# Mutations in a minibinder against an Hsp20/alpha crystallin family protein

The target was an Hsp20/alpha crystallin family protein from Bacillaceae.

Target sequence: MMNDHNEHKKADMSEVEKWMEQFFLDPLTSYMDQLTFRIDLYETHTHIIVEALLPDVDPEDIDIVLEDYNMTIAAKKKNKESCSRKIELPFRVADKRVHAHFANGILEVWIDKYRSGNGKKRYIIISE

Starting binder sequence: SREEKERAARILTRFILDLKAQKRETMSMIDDLEEEIEAGAENAEELKEEVEELREKLAELREYIEKGRKQLGKILAEVKAELAAEAQ

Co-folded model of the target and the binder:
């Protein structure tokens, strides 16, 4: 019985909610927000949403990479050095279906809690 | 007084958290509607109009949250300055 539990790490409503609260309260989050860009986290019944505030960034200069438990959002502001945030999720995000939408300086990355991705390192296509 | 500022900060924090809860509920409604559209709902164009209205509500909630966080930041900065002055 234990092997199935250990081999599959799935979203748990209480674990994800606790993780998002700790992310918000962690002083490092505020420090990284100022060094890079602001990240906020939300949860619906079927999705976890990573919101990034990226004013003055074109969507073609945003990269979203999923690998194992990590989501990396990298952005290049015009005439500035690139910046990035690496977010470690409490579940294997490479296993999830993910889509991204960018409008009015706001990036939304919608992680489906239940629908599968391919499990491999991949770049996410951003729609407008 | 510092006690008044600390109370105001607690009230404002609760207000911001309530706004974030409203934002989460709004995102959940959008998620539900977009799933219906993806599933091929016959009234997909009406559902898309509802999503647009909800996204306008999201924009308003973002604005209020930003205003609240800026005001909270001012209050907390004043409290920090008072504590630093007392330590001298």
């Amino acid at each position: 019985m234990m092997n199935d539990h250990n081999e599959h790490k799935k979203a748990d409503m209480s674990e994800v909610e606790k993780w998002m609260e700790q992310f918000f309260l962690d002083p490092l989050t505020s420090y990284m927000d100022q060094l890079t860009f602001r990240i906020d986290l939300y949860e619906t019944h079927t999705h976890i949403i990573v919101e990034a505030l990226l004013p003055d960034v074109d969507p073609e200069d945003i990269d979203i990479v999923l690998e194992d438990y990590n989501m990396t959002i990298a952005a290049k502001k015009k005439n500035k050095e690139s910046c990035s945030r690496k977010i470690e999720l409490p579940f294997r995000v490479a296993d999830k279906r993910v889509h991204a939408h960018f409008a009015n300086g706001i990036l939304e990355v919608w992680i489906d809690k239940y629908r599968s991705g391919n499990g491999k390192k991949r770049y996410i296509i951003i729609s407008e | 007084s510092r006690e008044e500022k600390e109370r105001a900060a607690r009230i404002l924090t609760r207000f911001i958290l309530d706004l974030k809860a409203q934002k989460r509920e709004t995102m959940s409604m959008i998620d539900d509607l977009e799933e219906e559209i993806e599933a091929g709902a016959e009234n997909a164009e009406e559902l898309k109009e509802e999503v647009e209205e909800l996204r306008e509500k999201l924009a308003e909630l973002r604005e209020y949250i930003e205003k609240g966080r800026k005001q909270l930041g001012k209050i907390l900065a004043e409290v920090k300055a008072e504590l630093a002055a007392e330590a001298q």

All structures were modelled, and the effects on binding are computed estimates that have not been tested experimentally.

## Met27Val + Arg55Glu

In the starting binder, the first template, Met27 on helix 1 lay against target Tyr42 and Ile49, while Arg55 on helix 2 formed a salt bridge with target Glu108. With these mutations, the modelled complex seemed more loosely bound. No reliable pose emerged, but valine may have underfilled the hydrophobic patch, and glutamate may have repelled Glu108.

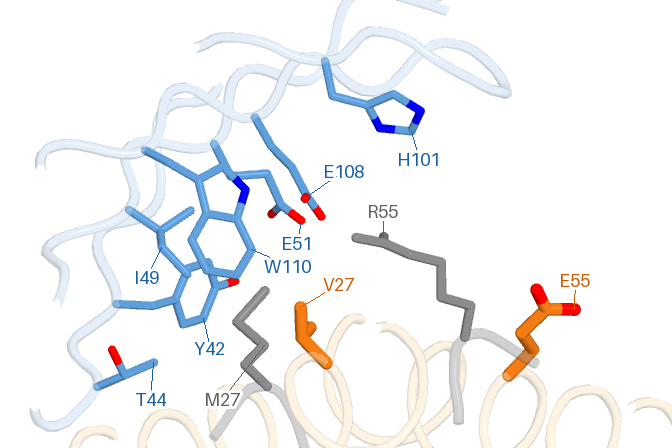
Met27Val + Arg55Glu near target Tyr42, Ile49 and Glu108, with old side chains gray, new ones orange and target residues blue. Dashes in these pictures mark polar contacts in a single prediction; only those that persist from model to model count as bonds in the text.

## Asp31Ala + Arg62Lys

Binder Asp31 hydrogen-bonded to target Thr44, Thr46 and His47 and touched Trp110; binder Arg62 bridged target Glu51 and Glu108 and contacted Ile106. The mutations left a weaker predicted binder. Its placement was uncertain, though alanine cannot make those hydrogen bonds, and lysine may span two carboxylates less readily than arginine.

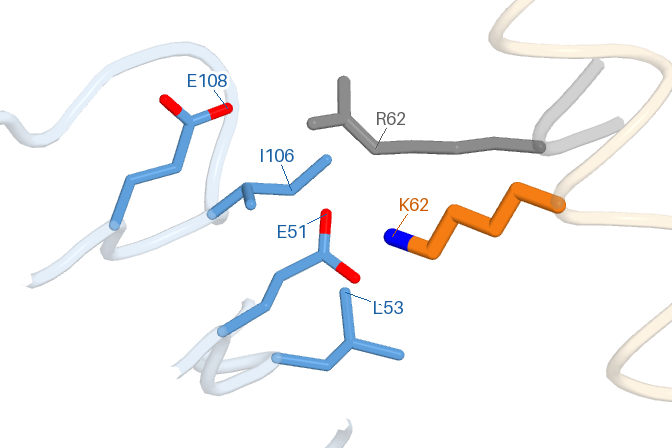
Arg62Lys beside target Glu51, Ile106 and Glu108.

## Lys23Glu + Met27Gln + Arg62Val

Binder Lys23 hydrogen-bonded to target Tyr42, the ring covered by binder Met27, and, like binder Arg62, paired with target Glu51. The predicted outcome for engagement was a loss. Contacts could not be assigned, but removing two positive charges and adding a negative one near Glu51 was plausibly unfavorable.

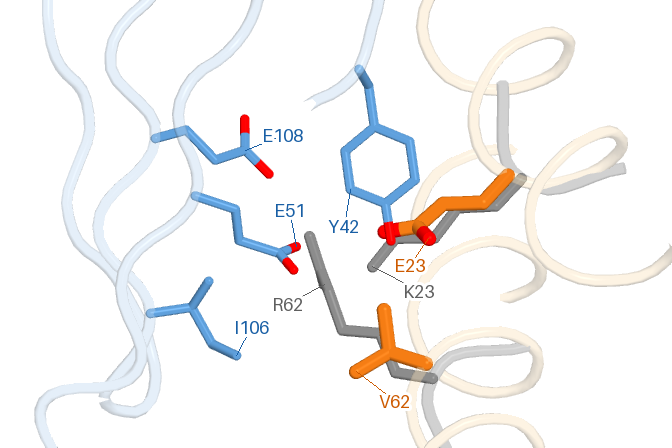
Arg62Val and Lys23Glu, overlaid on the template's pose, near target Tyr42, Glu51 and Glu108.

## Lys20Ile + Lys23Arg + Met27Leu

Binder Lys20 paired with target Asp40, while binder Lys23 and Met27 rested on target Tyr42. With the three mutations, the complex was predicted to be looser. The candidate had no dependable pose; losing the Asp40 salt bridge was one possible cause.

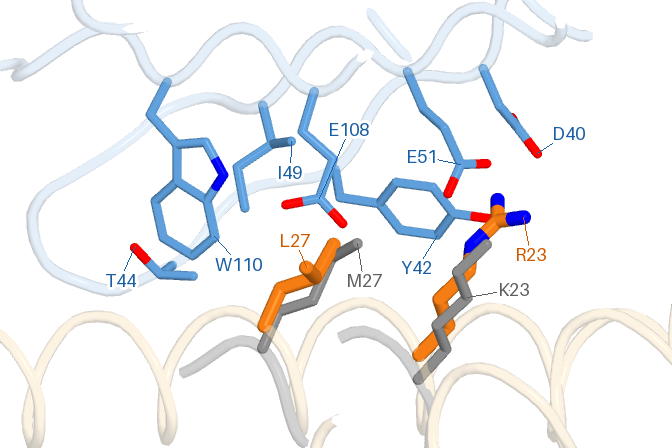
Lys23Arg and Met27Leu, overlaid on the template's pose, near target Tyr42, Ile49 and Glu51.

## Lys23Tyr + Ser28His + Arg69Glu

Binder Lys23, Ser28 and Arg69 touched target Tyr42, Thr44 and Arg38, respectively. Replacing them gave a binder expected to be weaker. Its position was unresolved, but two bulky rings may have crowded helix 1 against the target's strands.

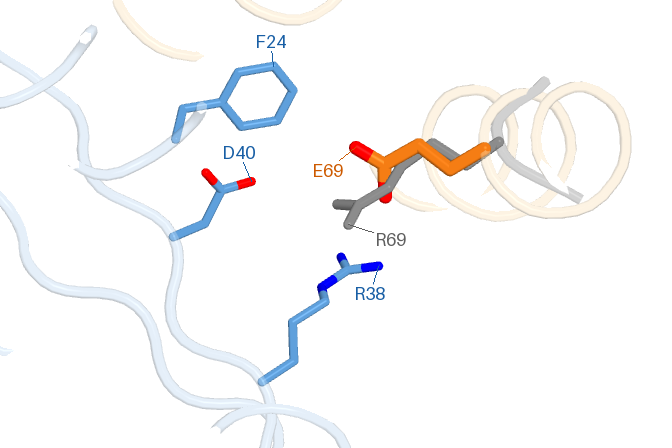
Arg69Glu, overlaid on the template's pose, near target Phe24, Arg38 and Asp40.

## Glu38Val + Arg69Lys

Binder Glu38 had no consistent partner, and binder Arg69 lay against the similarly charged target Arg38. Predicted engagement was essentially unchanged, and the template was kept. Binder Val38 also lacked a steady contact. Binder Lys69 reached target Phe24 and paired with Asp40 but stayed near Arg38, so repulsion probably persisted.

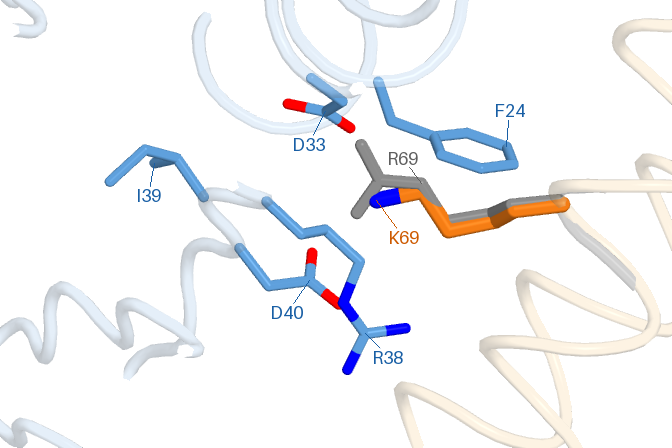
Arg69Lys near target Phe24, Arg38 and Asp40, with the old binder overlaid on the new pose.

## Asp31Ala + Arg62Trp + Glu66Tyr

Binder Asp31 bonded to target Thr44, Thr46 and His47, binder Arg62 to target Glu51 and Glu108, and binder Glu66 to target Arg38. With these replaced, the modelled complex appeared less tightly bound. No clear arrangement was found; alanine and two aromatic residues presumably could not replace this polar network.

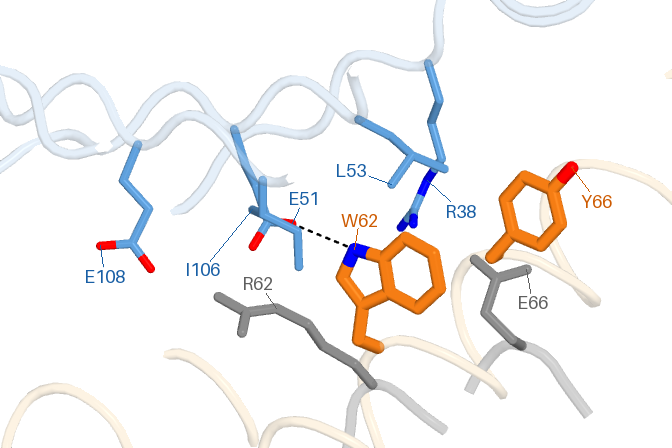
Arg62Trp and Glu66Tyr near target Arg38, Glu51, Leu53 and Glu108.

## Lys23Val + Glu66Gln

Binder Lys23 contacted target Tyr42 and Glu51, and binder Glu66 paired with target Arg38. The mutations produced a stronger predicted binder, which became the template. Binder Val23 rested on Tyr42 and binder Gln66 on target Leu53, while binder Lys20 and Arg69 gained hydrogen bonds to the target backbone at Leu41 and Ile39, respectively. Closer seating may have outweighed the lost salt bridges, although neither mutation was tested alone.

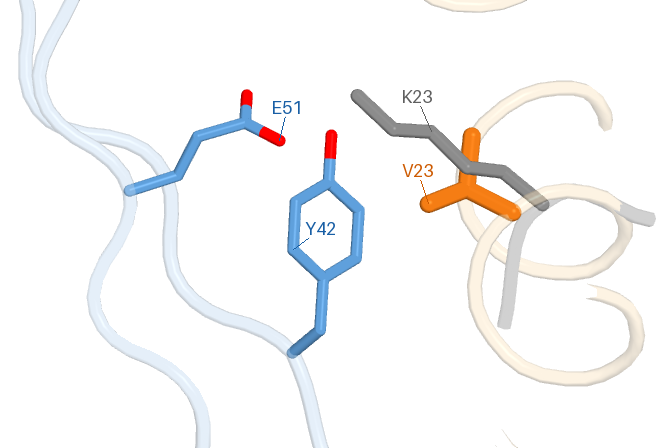
Lys23Val beside target Tyr42 and Glu51.

## Val23Met + Arg55Asn

In the new template, Val23 touched target Tyr42 and Arg55 paired with target Glu108. The computed result for engagement was a large loss. The geometry was uncertain, but short, neutral asparagine could not preserve the salt bridge, which may have contributed.

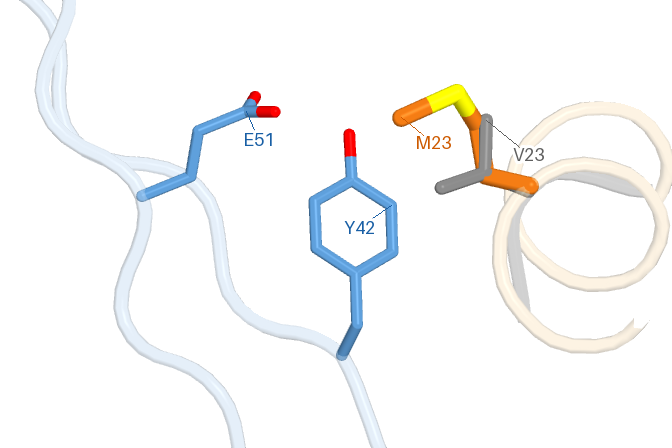
Val23Met beside target Tyr42 and Glu51.

## Lys20Tyr + Arg55Lys

Binder Lys20 engaged target Asp40, Tyr42 and the Leu41 backbone, while binder Arg55 reached target Glu108. With both mutated, the modelled complex seemed far looser. No pose was trustworthy, but tyrosine removed the charge facing Asp40, and lysine perhaps reached Glu108 less well.

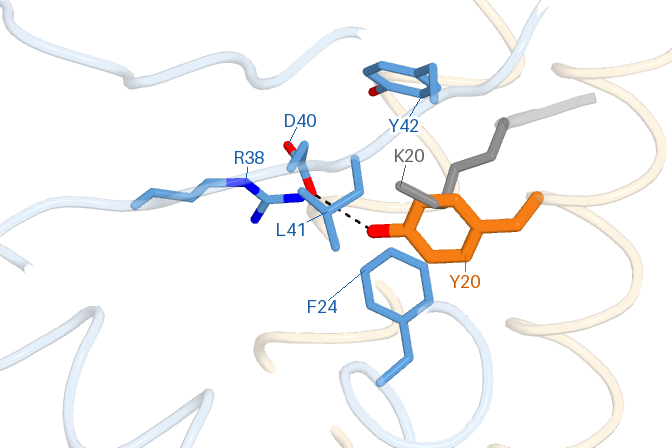
Lys20Tyr near target Asp40, Leu41 and Tyr42.

## Lys20His + Gly73Asn

Binder Lys20 paired with target Asp40, whereas binder Gly73 only grazed target Ser30. These mutations left the binder weaker in prediction. It could not be placed reliably; histidine, shorter and mostly neutral, was probably a poor substitute for lysine.

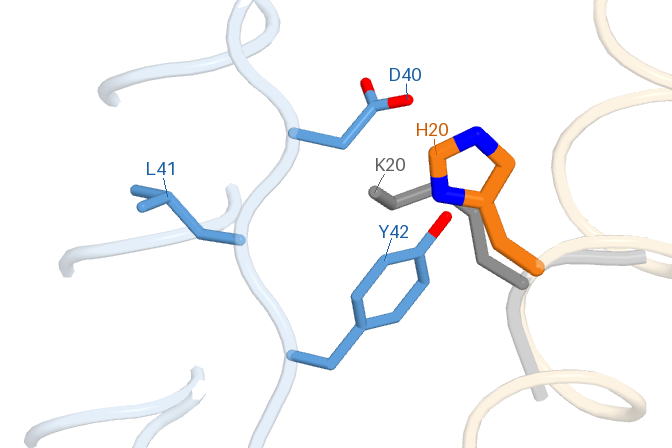
Lys20His near target Asp40, Leu41 and Tyr42.

## Arg24Ile + Arg69Pro

Binder Arg24 hydrogen-bonded to the backbone of target Glu43, and binder Arg69's contacts now included target Phe24, Asp33 and Asp40. The predicted effect on engagement was a severe loss. New contacts were undefined, but proline, lacking a backbone amide hydrogen, may have distorted helix 2.

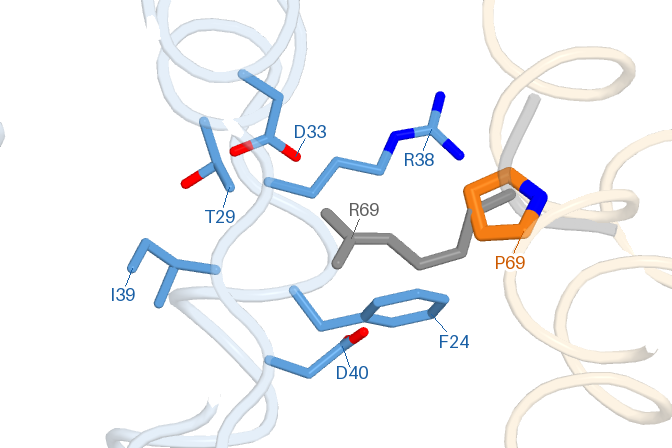
Arg69Pro, overlaid on the template's pose, near target Phe24, Asp33 and Asp40.

## Met27Trp + Arg55His

Binder Met27 sat among target Tyr42, Ile49 and Trp110, and binder Arg55 paired with target Glu108. With these mutations, the complex was computed to be much more loosely bound. No settled pose resulted; tryptophan may have overfilled the patch while histidine gave up the salt bridge.

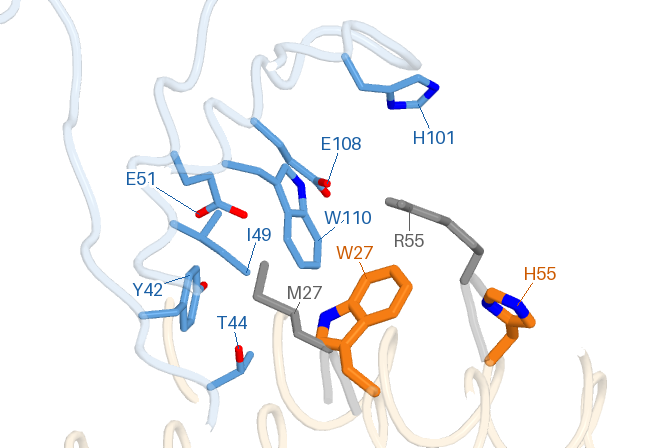
Met27Trp + Arg55His near target Tyr42, Ile49, Glu108 and Trp110.

## Met27Val + Leu58Arg

Binder Met27 occupied the same patch, and binder Leu58 only brushed target Glu108. The candidate was a much weaker predicted binder. No reliable contacts explained this, although valine may again have been too short at position 27.

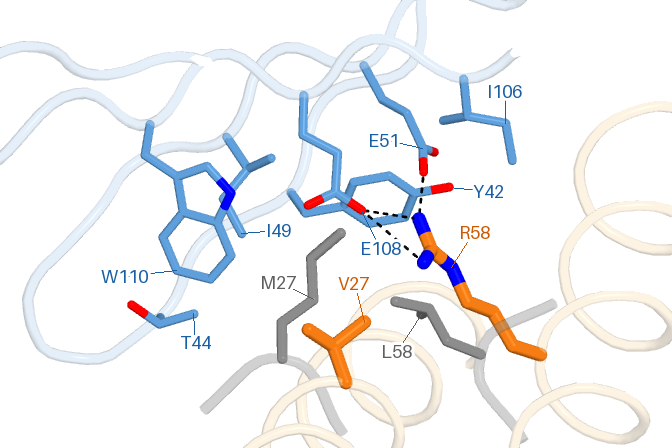
Met27Val + Leu58Arg near target Tyr42, Ile49, Glu108 and Trp110.

## Val23Leu + Met27Leu + Gly73Glu

Binder Val23 and Met27 shared target Tyr42, while binder Gly73 scarcely met target Ser30. The predicted outcome for engagement was a large improvement, and this candidate became the template. Both leucines kept their predecessors' partners, and binder Glu73 had no steady contact. Binder Asp31 gained a hydrogen bond and packing with target Thr44, although binder Ile16 and Leu17 left target Phe24, and binder Lys20 lost its backbone bond. Leucine favors helices and is less flexible than methionine, so it may have steadied helix 1, but no mutation could be credited individually.

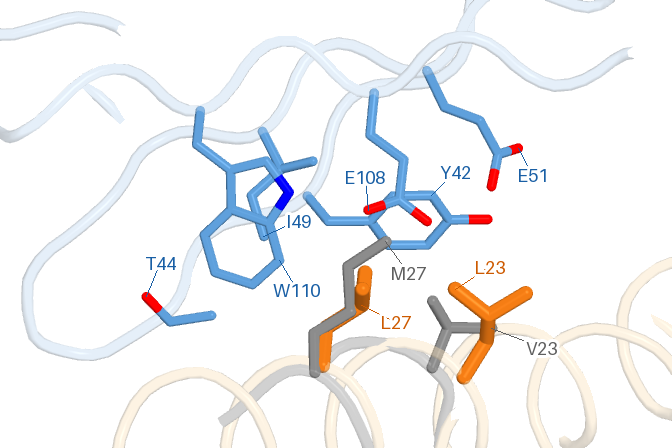
Met27Leu and Val23Leu near target Tyr42, Ile49 and Trp110.

## Lys20Tyr + Asp31Ala + Arg69Met

Binder Lys20 and Arg69 both paired with target Asp40, and binder Asp31 held target Thr44, Thr46 and His47. With all three mutated, the modelled complex seemed far less tightly bound. Its arrangement was unresolved, plausibly because polar anchors were removed at both ends of the interface.

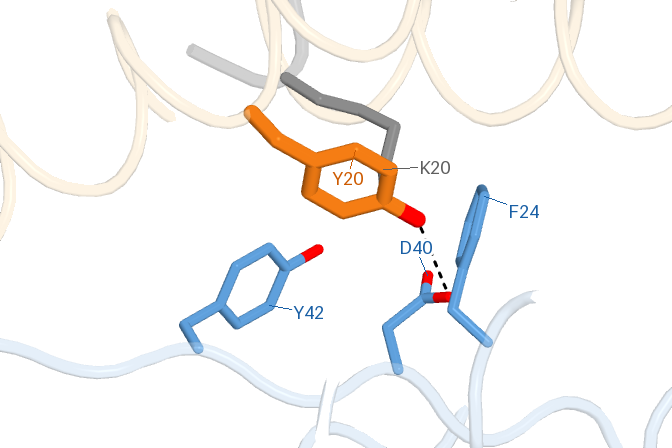
Lys20Tyr near target Phe24, Asp40 and Tyr42.

## Leu23Val + Arg69Ala

Binder Leu23 touched target Tyr42, while binder Arg69 paired with target Asp40 but pressed against target Arg38. The mutations left a stronger predicted binder and were retained. Binder Val23 kept the Tyr42 contact, binder Ala69 only skimmed Arg38, and binder Gln66 regained target Leu53. Relief of charge repulsion may have outweighed the lost salt bridge, though valine's contribution could not be separated.

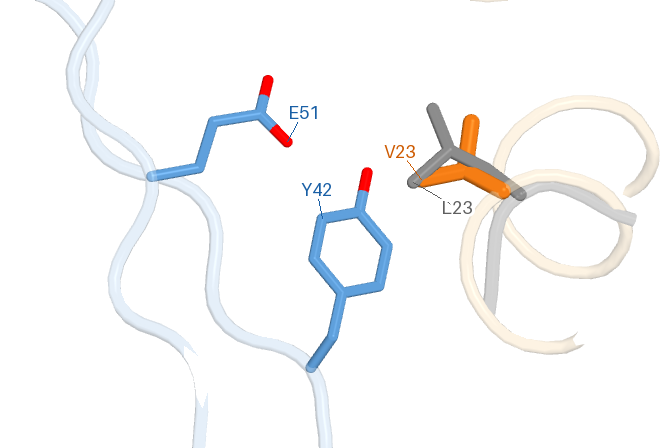
Leu23Val beside target Tyr42 and Glu51.

## Lys23Val + Met27Leu + Glu66Gln + Arg69Ala + Gly73Glu

The best design carried these five mutations and was predicted to bind far better than the starting binder.

Final binder sequence: SREEKERAARILTRFILDLKAQVRETLSMIDDLEEEIEAGAENAEELKEEVEELREKLAELREYIQKGAKQLEKILAEVKAELAAEAQ

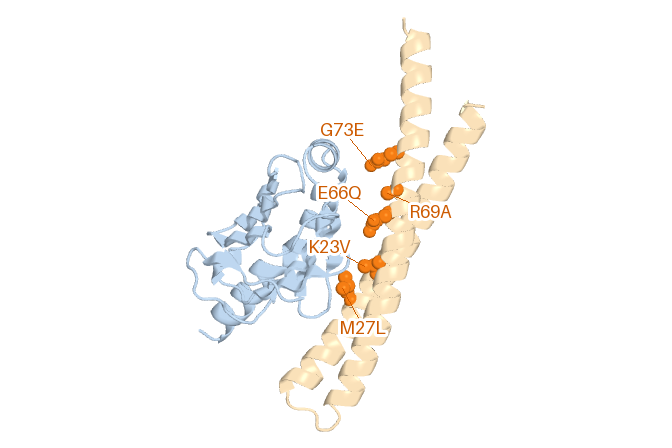
The final complex, with the target pale blue, the binder pale orange and side chains differing from the start as orange spheres.

The predictions favored a hydrophobic center of moderate size: valine or leucine at binder position 23 against target Tyr42, and leucine at 27 against target Tyr42, Ile49 and Trp110. Around it, they favored keeping four charged binder residues: Lys20 for target Asp40, Asp31 for target Thr44, Thr46 and His47, Arg55 for target Glu108, and Arg62 for target Glu51 and Glu108. Further along helix 2, neutral residues suited the target, with Gln66 against target Leu53 and a small Ala69 beside target Arg38.

The predictions disfavored candidates that replaced any of the four charged anchors, put valine or tryptophan at binder position 27, or introduced proline into helix 2. Because every candidate combined mutations, these preferences remain inferences about the individual positions.